# Designing against MobI(A/C): a tryptophan, a run of arginines and a small helical binder

An exposed tryptophan dominates one helix of this site on the conjugative transfer protein MobI(A/C) from *Pseudoalteromonas*. Arginines line other parts of the site, so a binder has both a broad aromatic surface and plenty of positive charge to satisfy. The binder here is a 77-residue helical miniprotein.

Structures and outcomes alike are model predictions, untested by experiment, so whether any of these designs really binds is unknown.

Target sequence: MNQDAFEVRQYLTDKKDDLALKLDSLVDGYWGAWRDINRQIISQSANPDRTDKVGKVAPSIRIYKTKNHNRVTLRWRIYENSWARLNVAKSNKQTLRYAKELKRNKDGTTSRFQLVKNAESWEVSLIDEFLIKAEPIITLINMIHQSLKLLNNTKTLETEEIQNAE

Starting binder: MFTKEEEKILSKLSEAEKELIFQVVQAAIIDRFDGEDPEKVSEKFEKSFFSVMAEYIEDKSINLFEVADKFVEEERQ

Structure prediction before any mutation:
């Protein structure tokens, strides 16, 4: 790997790691608020308002360390299980899946429409506040990932040329 | 299918009580296992769910969130 390629690869890797920390912080902020609201709704179940239902839409960040690069993904999960669903699953001799994941776009984002469609009304503002801050970061992480793949392919071509010259 | 012991516990609680405890345990599980494969978490959830129900049957004045957090943390260890 020549010196310029090494320096660009290192810069992009470091920047991606910094962006992952920022994204993780945004996810923590969402979860803090989301957890508190859910526990408040559950605590007030003896004084019910039928519009105050437990929220079910939250992001999950995964950071995978690999030999070549770290993969960073943000996934949105839907937590819509209930006792009734567990009971039905057991009757069918099935394990109830704890959550389902929403599909991601090519740029790593998830459709706002899909998030809001699954969300309780109180979750919508929390989702929107998160998306405004997080989507530029997710997009940049994805762009850096693609650039790192391109740099690796260039190294592969350089190695092949050396072998052929011998 | 639930075991004989599990069915005994379930028979002692109303549907509303089971749903309340389910949601409390789900909140505690979500807080601690958000990065895990959902299928791998399901057994740990069920174990905590029945443990909390058993405690609640013995004392209906317990703090469900504190008890659920305790059992779920034990499953994380």
């Amino acid at each position: 790997m020549n010196q310029d390629a090494f320096e660009v690869r290192q810069y992009l890797t470091d920047k991606k790691d910094d962006l992952a920390l920022k994204l993780d912080s945004l996810v923590d902020g969402y979860w803090g608020a989301w957890r508190d609201i859910n526990r408040q709704i559950i605590s007030q179940s003896a004084n019910p308002d039928r519009t105050d239902k437990v929220g079910k839409v939250a992001p999950s960040i995964r950071i995978y360390k690999t030999k070549n690069h770290n993969r960073v993904t943000l996934r949105w999960r839907i937590y819509e299980n209930s006792w009734a669903r567990l009971n039905v699953a057991k009757s069918n001799k099935q394990t109830l899946r704890y959550a389902k994941e929403l599909k991601r776009n090519k740029d790593g984002t998830t459709s706002r429409f899909q998030l809001v469609k699954n969300a309780e009304s109180w979750e919508v503002s929390l989702i929107d506040e998160f998306l405004i801050k997080a989507e530029p970061i997710i997009t940049l992480i994805n762009m850096i990932h693609q650039s790192l793949k391109l740099l690796n392919n260039t190294k592969t071509l350089e190695t092949e040329e050396i072998q052929n010259a011998e | 299918m639930f075991t004989k012991e599990e069915e005994k516990i379930l028979s002692k609680l109303s549907e509303a009580e089971k749903e309340l405890i389910f949601q409390v345990v789900q909140a505690a599980i979500i807080d601690r296992f958000d990065g895990e494969d959902p299928e791998k978490v399901s057994e740990k959830f069920e174990k905590s769910f029945f443990s909390v129900m058993a405690e609640y049957i013995e004392d209906k004045s317990i703090n469900l969130f504190e008890v659920a957090d305790k059992f779920v943390e034990e499953e994380r260890q």

The tryptophan is the target's Trp83. In the starting model, binder residues Phe2, Leu10, Phe22 and Phe49 lie against it. Binder acids Asp31 and Asp69 pair with target arginines, and Ile30 meets Trp31, Trp34, Tyr79 and Tyr98 of the target. Each mutant below is compared with the parent, meaning the best design so far.

## Glutamate 15 to phenylalanine, aspartate 31 to glutamine, aspartate 69 to tryptophan

Per the model, this trio probably lowers affinity for the target, by a plain margin. In the parent, Glu15 on helix 2 hydrogen-bonds to the target's Trp83, loop residue Asp31 forms salt bridges with Arg35 and Arg39, and helix 4's Asp69 forms another with Arg39. Phe15 stacks up against Trp83 and Ala84 instead, Gln31 keeps only its packing against Arg35, and Trp69 finds no lasting partner. Losing two negative charges near arginines may be part of the cost. The parent stays.

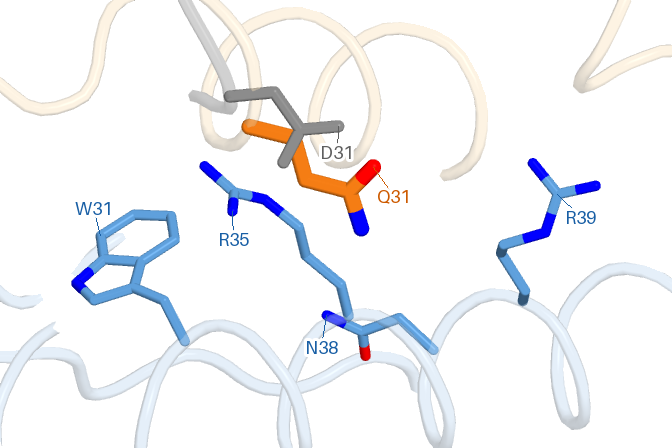
Aspartate 31 to glutamine beside the target's Trp31, Arg35, Asn38 and Arg39, with the old side chain gray, the new one orange and target residues blue. Dashes in these pictures mark polar contacts in a single prediction; only those that persist from model to model count as bonds in the text.

## Alanine 16 to lysine, alanine 27 to asparagine, glycine 35 to glutamate

The binder bearing these three substitutions is predicted to outperform the parent plainly, and it becomes the new parent. On helix 2, Ala27 only grazes the target's Arg39 and Ile42, while Asn27 packs against Arg39 and hydrogen-bonds to it. Lys16, like Ala16, has no steady contact. In the loop, Gly35 gives up a backbone hydrogen bond to Arg62, and Glu35 lightly meets Arg62, Arg77 and Tyr98. A negative charge near two arginines is one plausible help, though the three changes can't be separated.

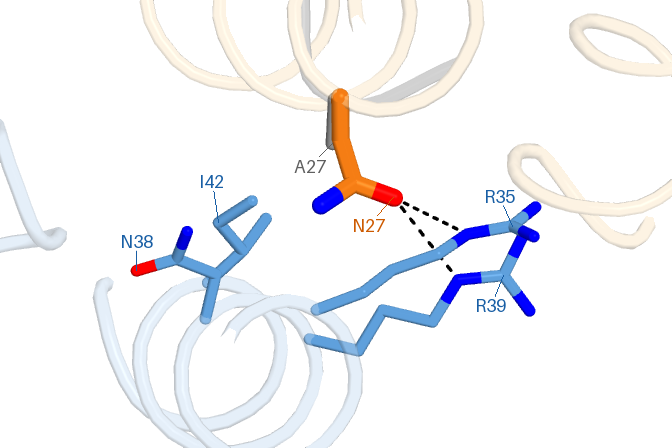
Alanine 27 to asparagine, near the target's Arg35, Asn38, Arg39 and Ile42.

## Leucine 10 to asparagine, phenylalanine 22 to valine, glutamate 36 to glutamine

Introduced into the parent, this set produces a large predicted loss in binding to the target. Helix 1's Asn10 still rests against the target's Trp83, as Leu10 does. On helix 2, Phe22 covers Asn81, Ser82, Trp83 and Leu86, and the smaller Val22 lets go of Leu86. Loop residue Glu36 has a salt bridge with Arg62, and Gln36 has no steady contact at all. Less nonpolar surface and a missing charge probably both hurt, in unknown shares. The parent is unchanged.

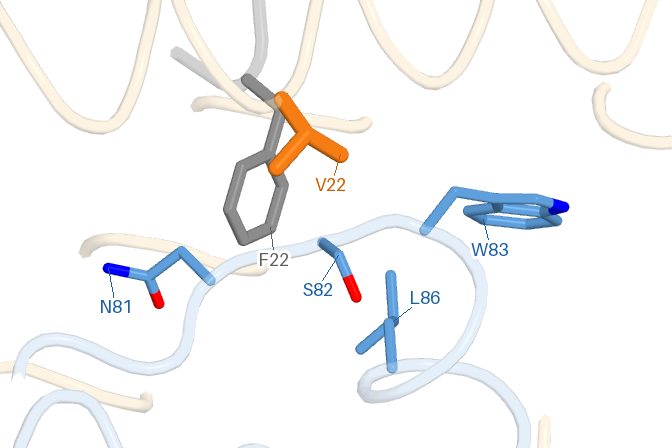
Phenylalanine 22 to valine, near the target's Asn81, Ser82, Trp83 and Leu86.

## Phenylalanine 2 to leucine, glutamate 36 to tyrosine, glutamate 46 to glutamine

Following these substitutions, the target is expected to be bound far worse than by the parent, which is kept. Phe2, in the loop before helix 1, spans the target's Trp83, Leu86, Asn87 and Lys90, whereas Leu2 reaches none of them steadily. Tyr36 loses the salt bridge with Arg62 and just brushes Arg77. On helix 3, Gln46 swaps a salt bridge with Lys90 for a hydrogen bond. The lost aromatic contact and the lost charges both look costly, but they arrive together.

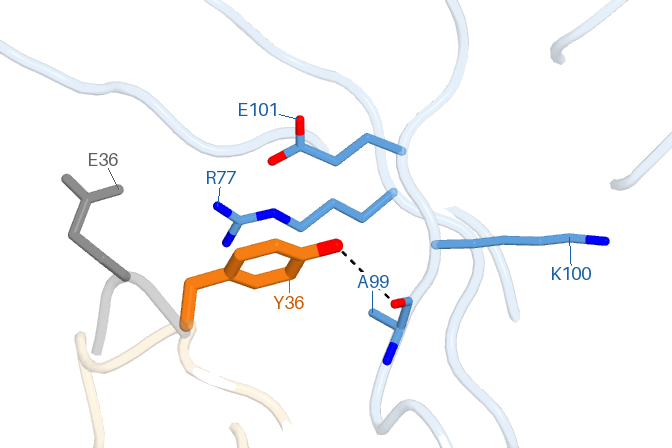
Glutamate 36 to tyrosine, with the old binder laid onto the new pose, near the target's Arg77, Ala99, Lys100 and Glu101.

## Isoleucine 30 to proline, serine 42 to leucine

With this pair introduced, the predicted affinity of the binder for the target rises plainly, and the mutant becomes the parent. Loop residue Ile30 sits against the target's Trp31, Trp34 and Tyr79, but Pro30 has only a faint contact with Trp31. On helix 3, Ser42 hydrogen-bonds to the backbone of Leu96 and Tyr98, and Leu42 packs against Leu96 instead. Nearby, Asn27 gains two hydrogen bonds to Arg35. Pairing leucine with leucine is a likely benefit; the contacts don't show why losing Ile30's is tolerated.

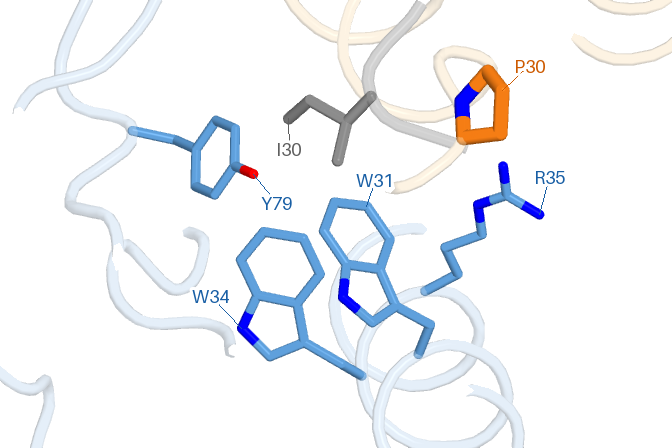
Isoleucine 30 to proline, near the target's Trp31, Trp34, Arg35 and Tyr79.

## Lysine 18 to glutamate, asparagine 27 to aspartate, glutamate 35 to phenylalanine

With these changes applied, binding to the target is presumably much reduced, and the parent stands. On helix 2, Glu18 keeps Lys18's packing against the target's Trp83 and adds a hydrogen bond. Asp27 gains salt bridges with Arg35 and Arg39 but loses Asn27's side-chain hydrogen bond to the backbone of Arg35. Loop residue Phe35 settles against Arg77 and Tyr98, where Glu35 only grazes Arg62. Most of these exchanges look favorable on paper, so the contacts don't explain the size of the drop.

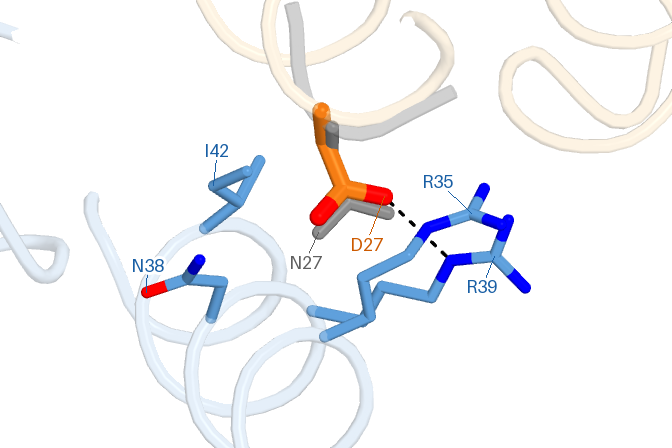
Asparagine 27 to aspartate, near the target's Arg35, Asn38, Arg39 and Ile42.

## Isoleucine 29 to phenylalanine, aspartate 34 to proline

Per the model, this pair probably does not alter affinity for the target, and the parent is retained. Both loop positions follow helix 2. Phe29 packs against the target's Tyr98 just as Ile29 does, one nonpolar side chain standing in for another. Asp34 has a salt bridge with Arg77 that Pro34 cannot make, yet the prediction hardly moves, which suggests that this charge pair matters little here.

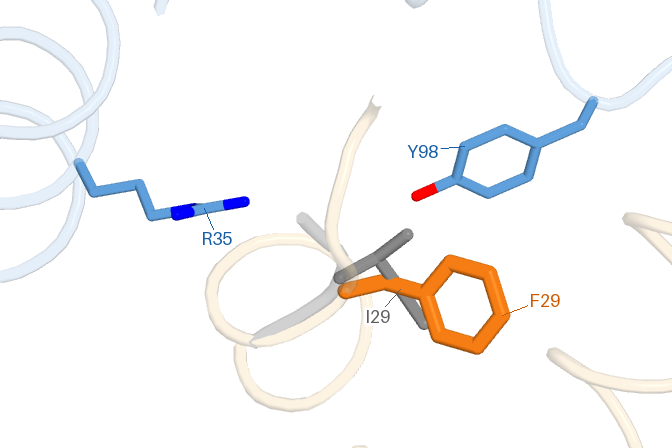
Isoleucine 29 to phenylalanine, near the target's Arg35 and Tyr98.

## Asparagine 27 to aspartate, glutamate 46 to aspartate

The binder bearing both substitutions is predicted to underperform the parent by a large margin, so it is set aside. Asp27 again trades its side-chain hydrogen bond to the backbone of Arg35 for salt bridges with the target's Arg35 and Arg39. On helix 3, Asp46 keeps the salt bridge with Lys90 but loses Glu46's packing against Leu86, as its shorter side chain would suggest. Elsewhere, Phe45 loses Tyr98. How much each change contributes is unclear.

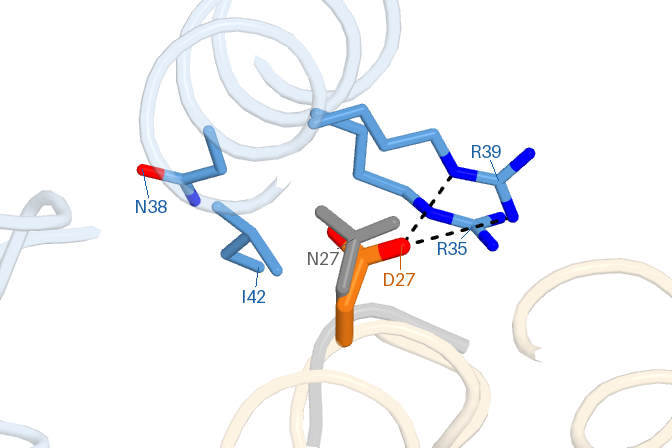
Asparagine 27 to aspartate, now alongside the change at 46, near the target's Arg35, Asn38, Arg39 and Ile42.

## Leucine 10 to methionine, leucine 42 to aspartate, phenylalanine 65 to methionine

Introduced into the parent, this trio produces a large predicted loss in binding to the target, and the parent remains. Met10 still meets the target's Trp83, and helix 4's Met65 still covers Arg39 and Ile42. The contacts change most at 42 on helix 3: Asp42 abandons Leu96 for Thr95 and Arg97, with a salt bridge to the latter and a hydrogen bond to the backbone of Tyr98. Putting a charge where a nonpolar side chain met Leu96 is a plausible cause, though not an isolated one.

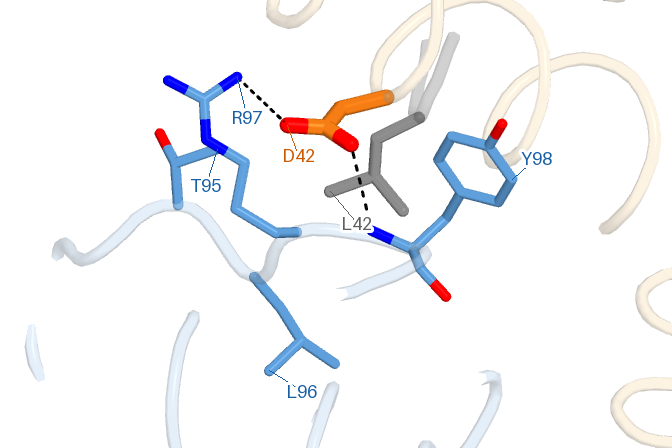
Leucine 42 to aspartate, near the target's Thr95, Leu96, Arg97 and Tyr98.

## Leucine 20 to threonine, valine 41 to leucine

Following this pair of substitutions, the target is expected to be bound about as well as by the parent, which is kept. Helix 2's Leu20 has only slight contact with the target's Ile42 and Ser45, and so does Thr20. On helix 3, Val41 and Leu41 both lie against Tyr98. Similar contacts, probably, give a similar result.

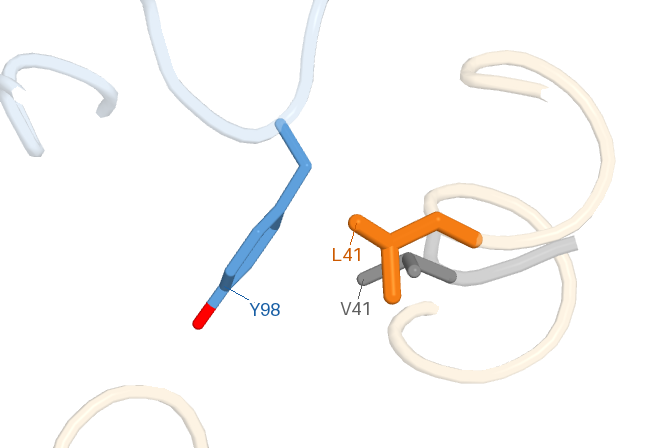
Valine 41 to leucine, near the target's Tyr98.

## Glutamine 26 to tyrosine, isoleucine 29 to valine, phenylalanine 65 to serine

With these three introduced, the predicted affinity of the binder for the target rises plainly, and the mutant is the new parent. On helix 2, Gln26 only skims the target's Asn81 and Tyr98. Tyr26 packs against both and Tyr79, and its side chain hydrogen-bonds to the backbone of Glu80, Asn81 and Tyr98. Val29 stays against Tyr98 and adds a backbone hydrogen bond to Arg35. Ser65, by contrast, gives up most of Phe65's contact with Arg39 and Ile42. Tyrosine's mix of aromatic ring and polar hydroxyl probably suits this patch, though the trio is untested apart.

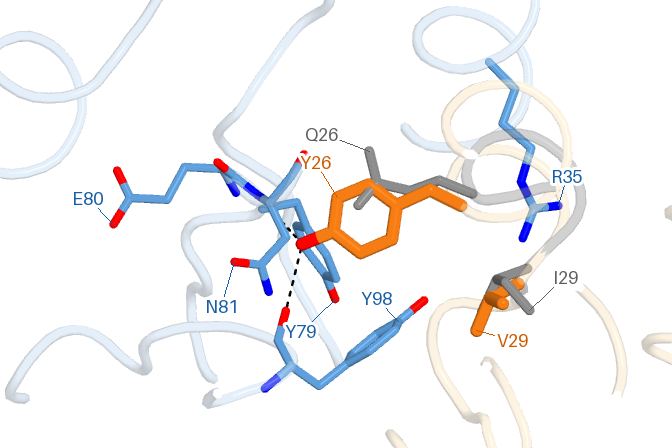
Glutamine 26 to tyrosine and isoleucine 29 to valine, near the target's Arg35, Tyr79, Glu80, Asn81 and Tyr98.

## Glutamate 15 to methionine, glutamate 46 to aspartate, phenylalanine 49 to leucine

With this set applied, binding to the target is presumably reduced, by a plain margin, and the parent stays. Met15 loses Glu15's hydrogen bond to the target's Trp83. On helix 3, Asp46 loses both the packing against Leu86 and the salt bridge with Lys90, while Leu49 holds Trp83 but drops Leu86. Shorter side chains at 46 and 49 may leave Leu86 poorly covered.

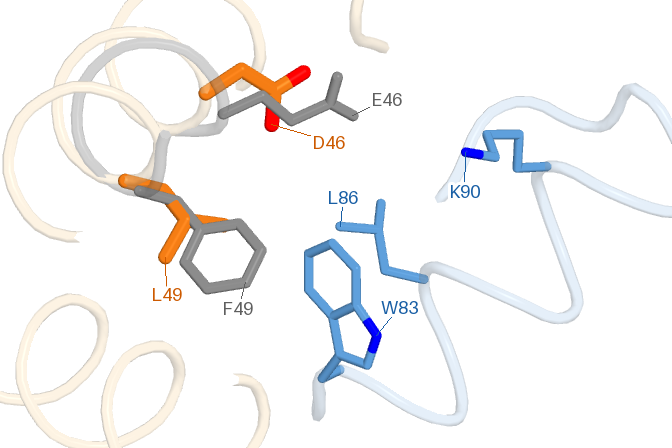
Phenylalanine 49 to leucine and glutamate 46 to aspartate, near the target's Trp83, Leu86 and Lys90.

## Asparagine 27 to valine, serine 65 to aspartate

Per the model, this pair probably does not alter affinity for the target, so the parent is unchanged. Val27 loses the side-chain hydrogen bonds to Asn38 and the backbone of Arg35, but keeps its own backbone hydrogen bond to Arg35 and adds contact with Ile42. On helix 4, Asp65 forms a salt bridge with Arg39. That new charge pair may offset the lost hydrogen bonds.

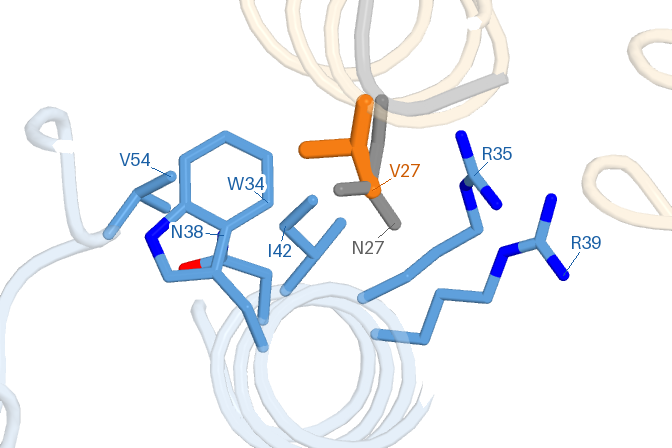
Asparagine 27 to valine, near the target's Trp34, Arg35, Asn38, Arg39, Ile42 and Val54.

## Methionine 1 to aspartate, glutamate 39 to leucine

The binder bearing these two substitutions is predicted to perform like the parent, which is retained. Met1 packs against the target's Lys93, and Asp1 makes only light contact with Lys90 and Lys93. On helix 3, Glu39 has no steady partner, while Leu39 gains Thr95. Both are small exchanges, which probably explains the flat result.

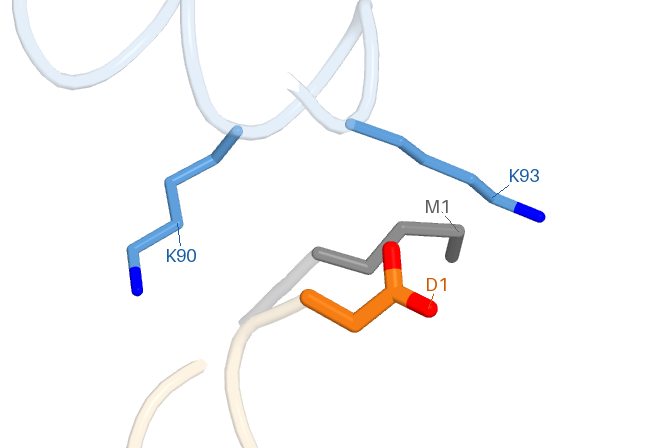
Methionine 1 to aspartate, near the target's Lys90 and Lys93.

## Leucine 10 to proline, glutamate 19 to tyrosine, phenylalanine 45 to leucine

Introduced into the parent, this trio produces a large predicted loss in binding to the target, and the parent holds. On helix 2, Glu19 packs against the target's Ser82 and Trp83 and hydrogen-bonds to the backbone of Trp83 and Ala84; Tyr19 keeps none of this. Pro10 still touches Trp83, but helix 3's Leu45 loses Tyr98. Giving up Glu19's hydrogen bonds is a likely part of the damage.

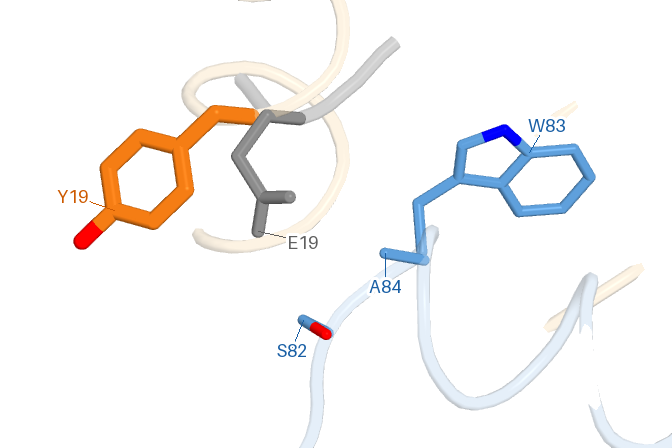
Glutamate 19 to tyrosine, near the target's Ser82, Trp83 and Ala84.

## The overall best

The best design is the mutant that brought in Tyr26, Val29 and Ser65. It also carries Lys16, Asn27, Pro30, Glu35 and Leu42, and is predicted to bind far better than the starting binder.

Final binder: MFTKEEEKILSKLSEKEKELIFQVVYNAVPDRFDEEDPEKVLEKFEKSFFSVMAEYIEDKSINLSEVADKFVEEERQ

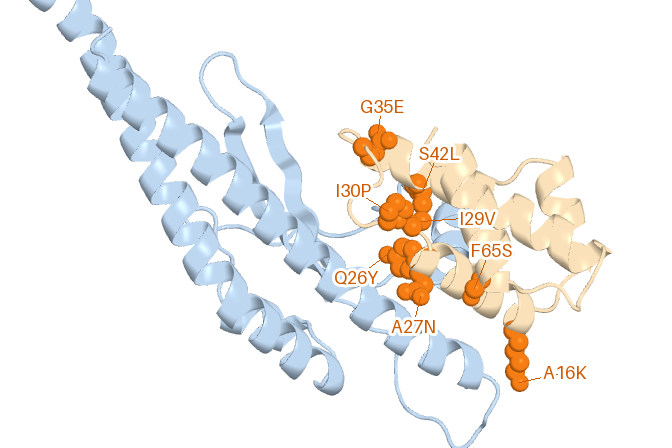
The whole final complex, target pale blue and binder pale orange, with side chains that differ from the start as orange spheres.

## What this target wants from a binder

The predictions favor large nonpolar side chains around the target's Trp83 and Leu86: phenylalanine at 2, 22 and 49, with leucine at 10. Every replacement tried there sits in a losing mutant, though always in company. Glutamates at 15 and 19 appear to complement this surface by hydrogen bonding.

Acids suit the target's positive residues, but only in some places. Glu36, facing Arg62, and Glu46, facing Lys90, look worth keeping, and even aspartate at 46 appears only in losing mutants. Position 27 is a warning: aspartate there gains salt bridges yet features in two large losses, while asparagine and valine seem acceptable.

Near Tyr98 and Leu96, the predictions favor tyrosine at 26, leucine at 42 and a nonpolar residue at 29 and 41. A charge at 42 is best avoided. Positions 1, 20, 34 and 39 seem tolerant. Since no substitution was tried alone, all of these are leanings, not rules.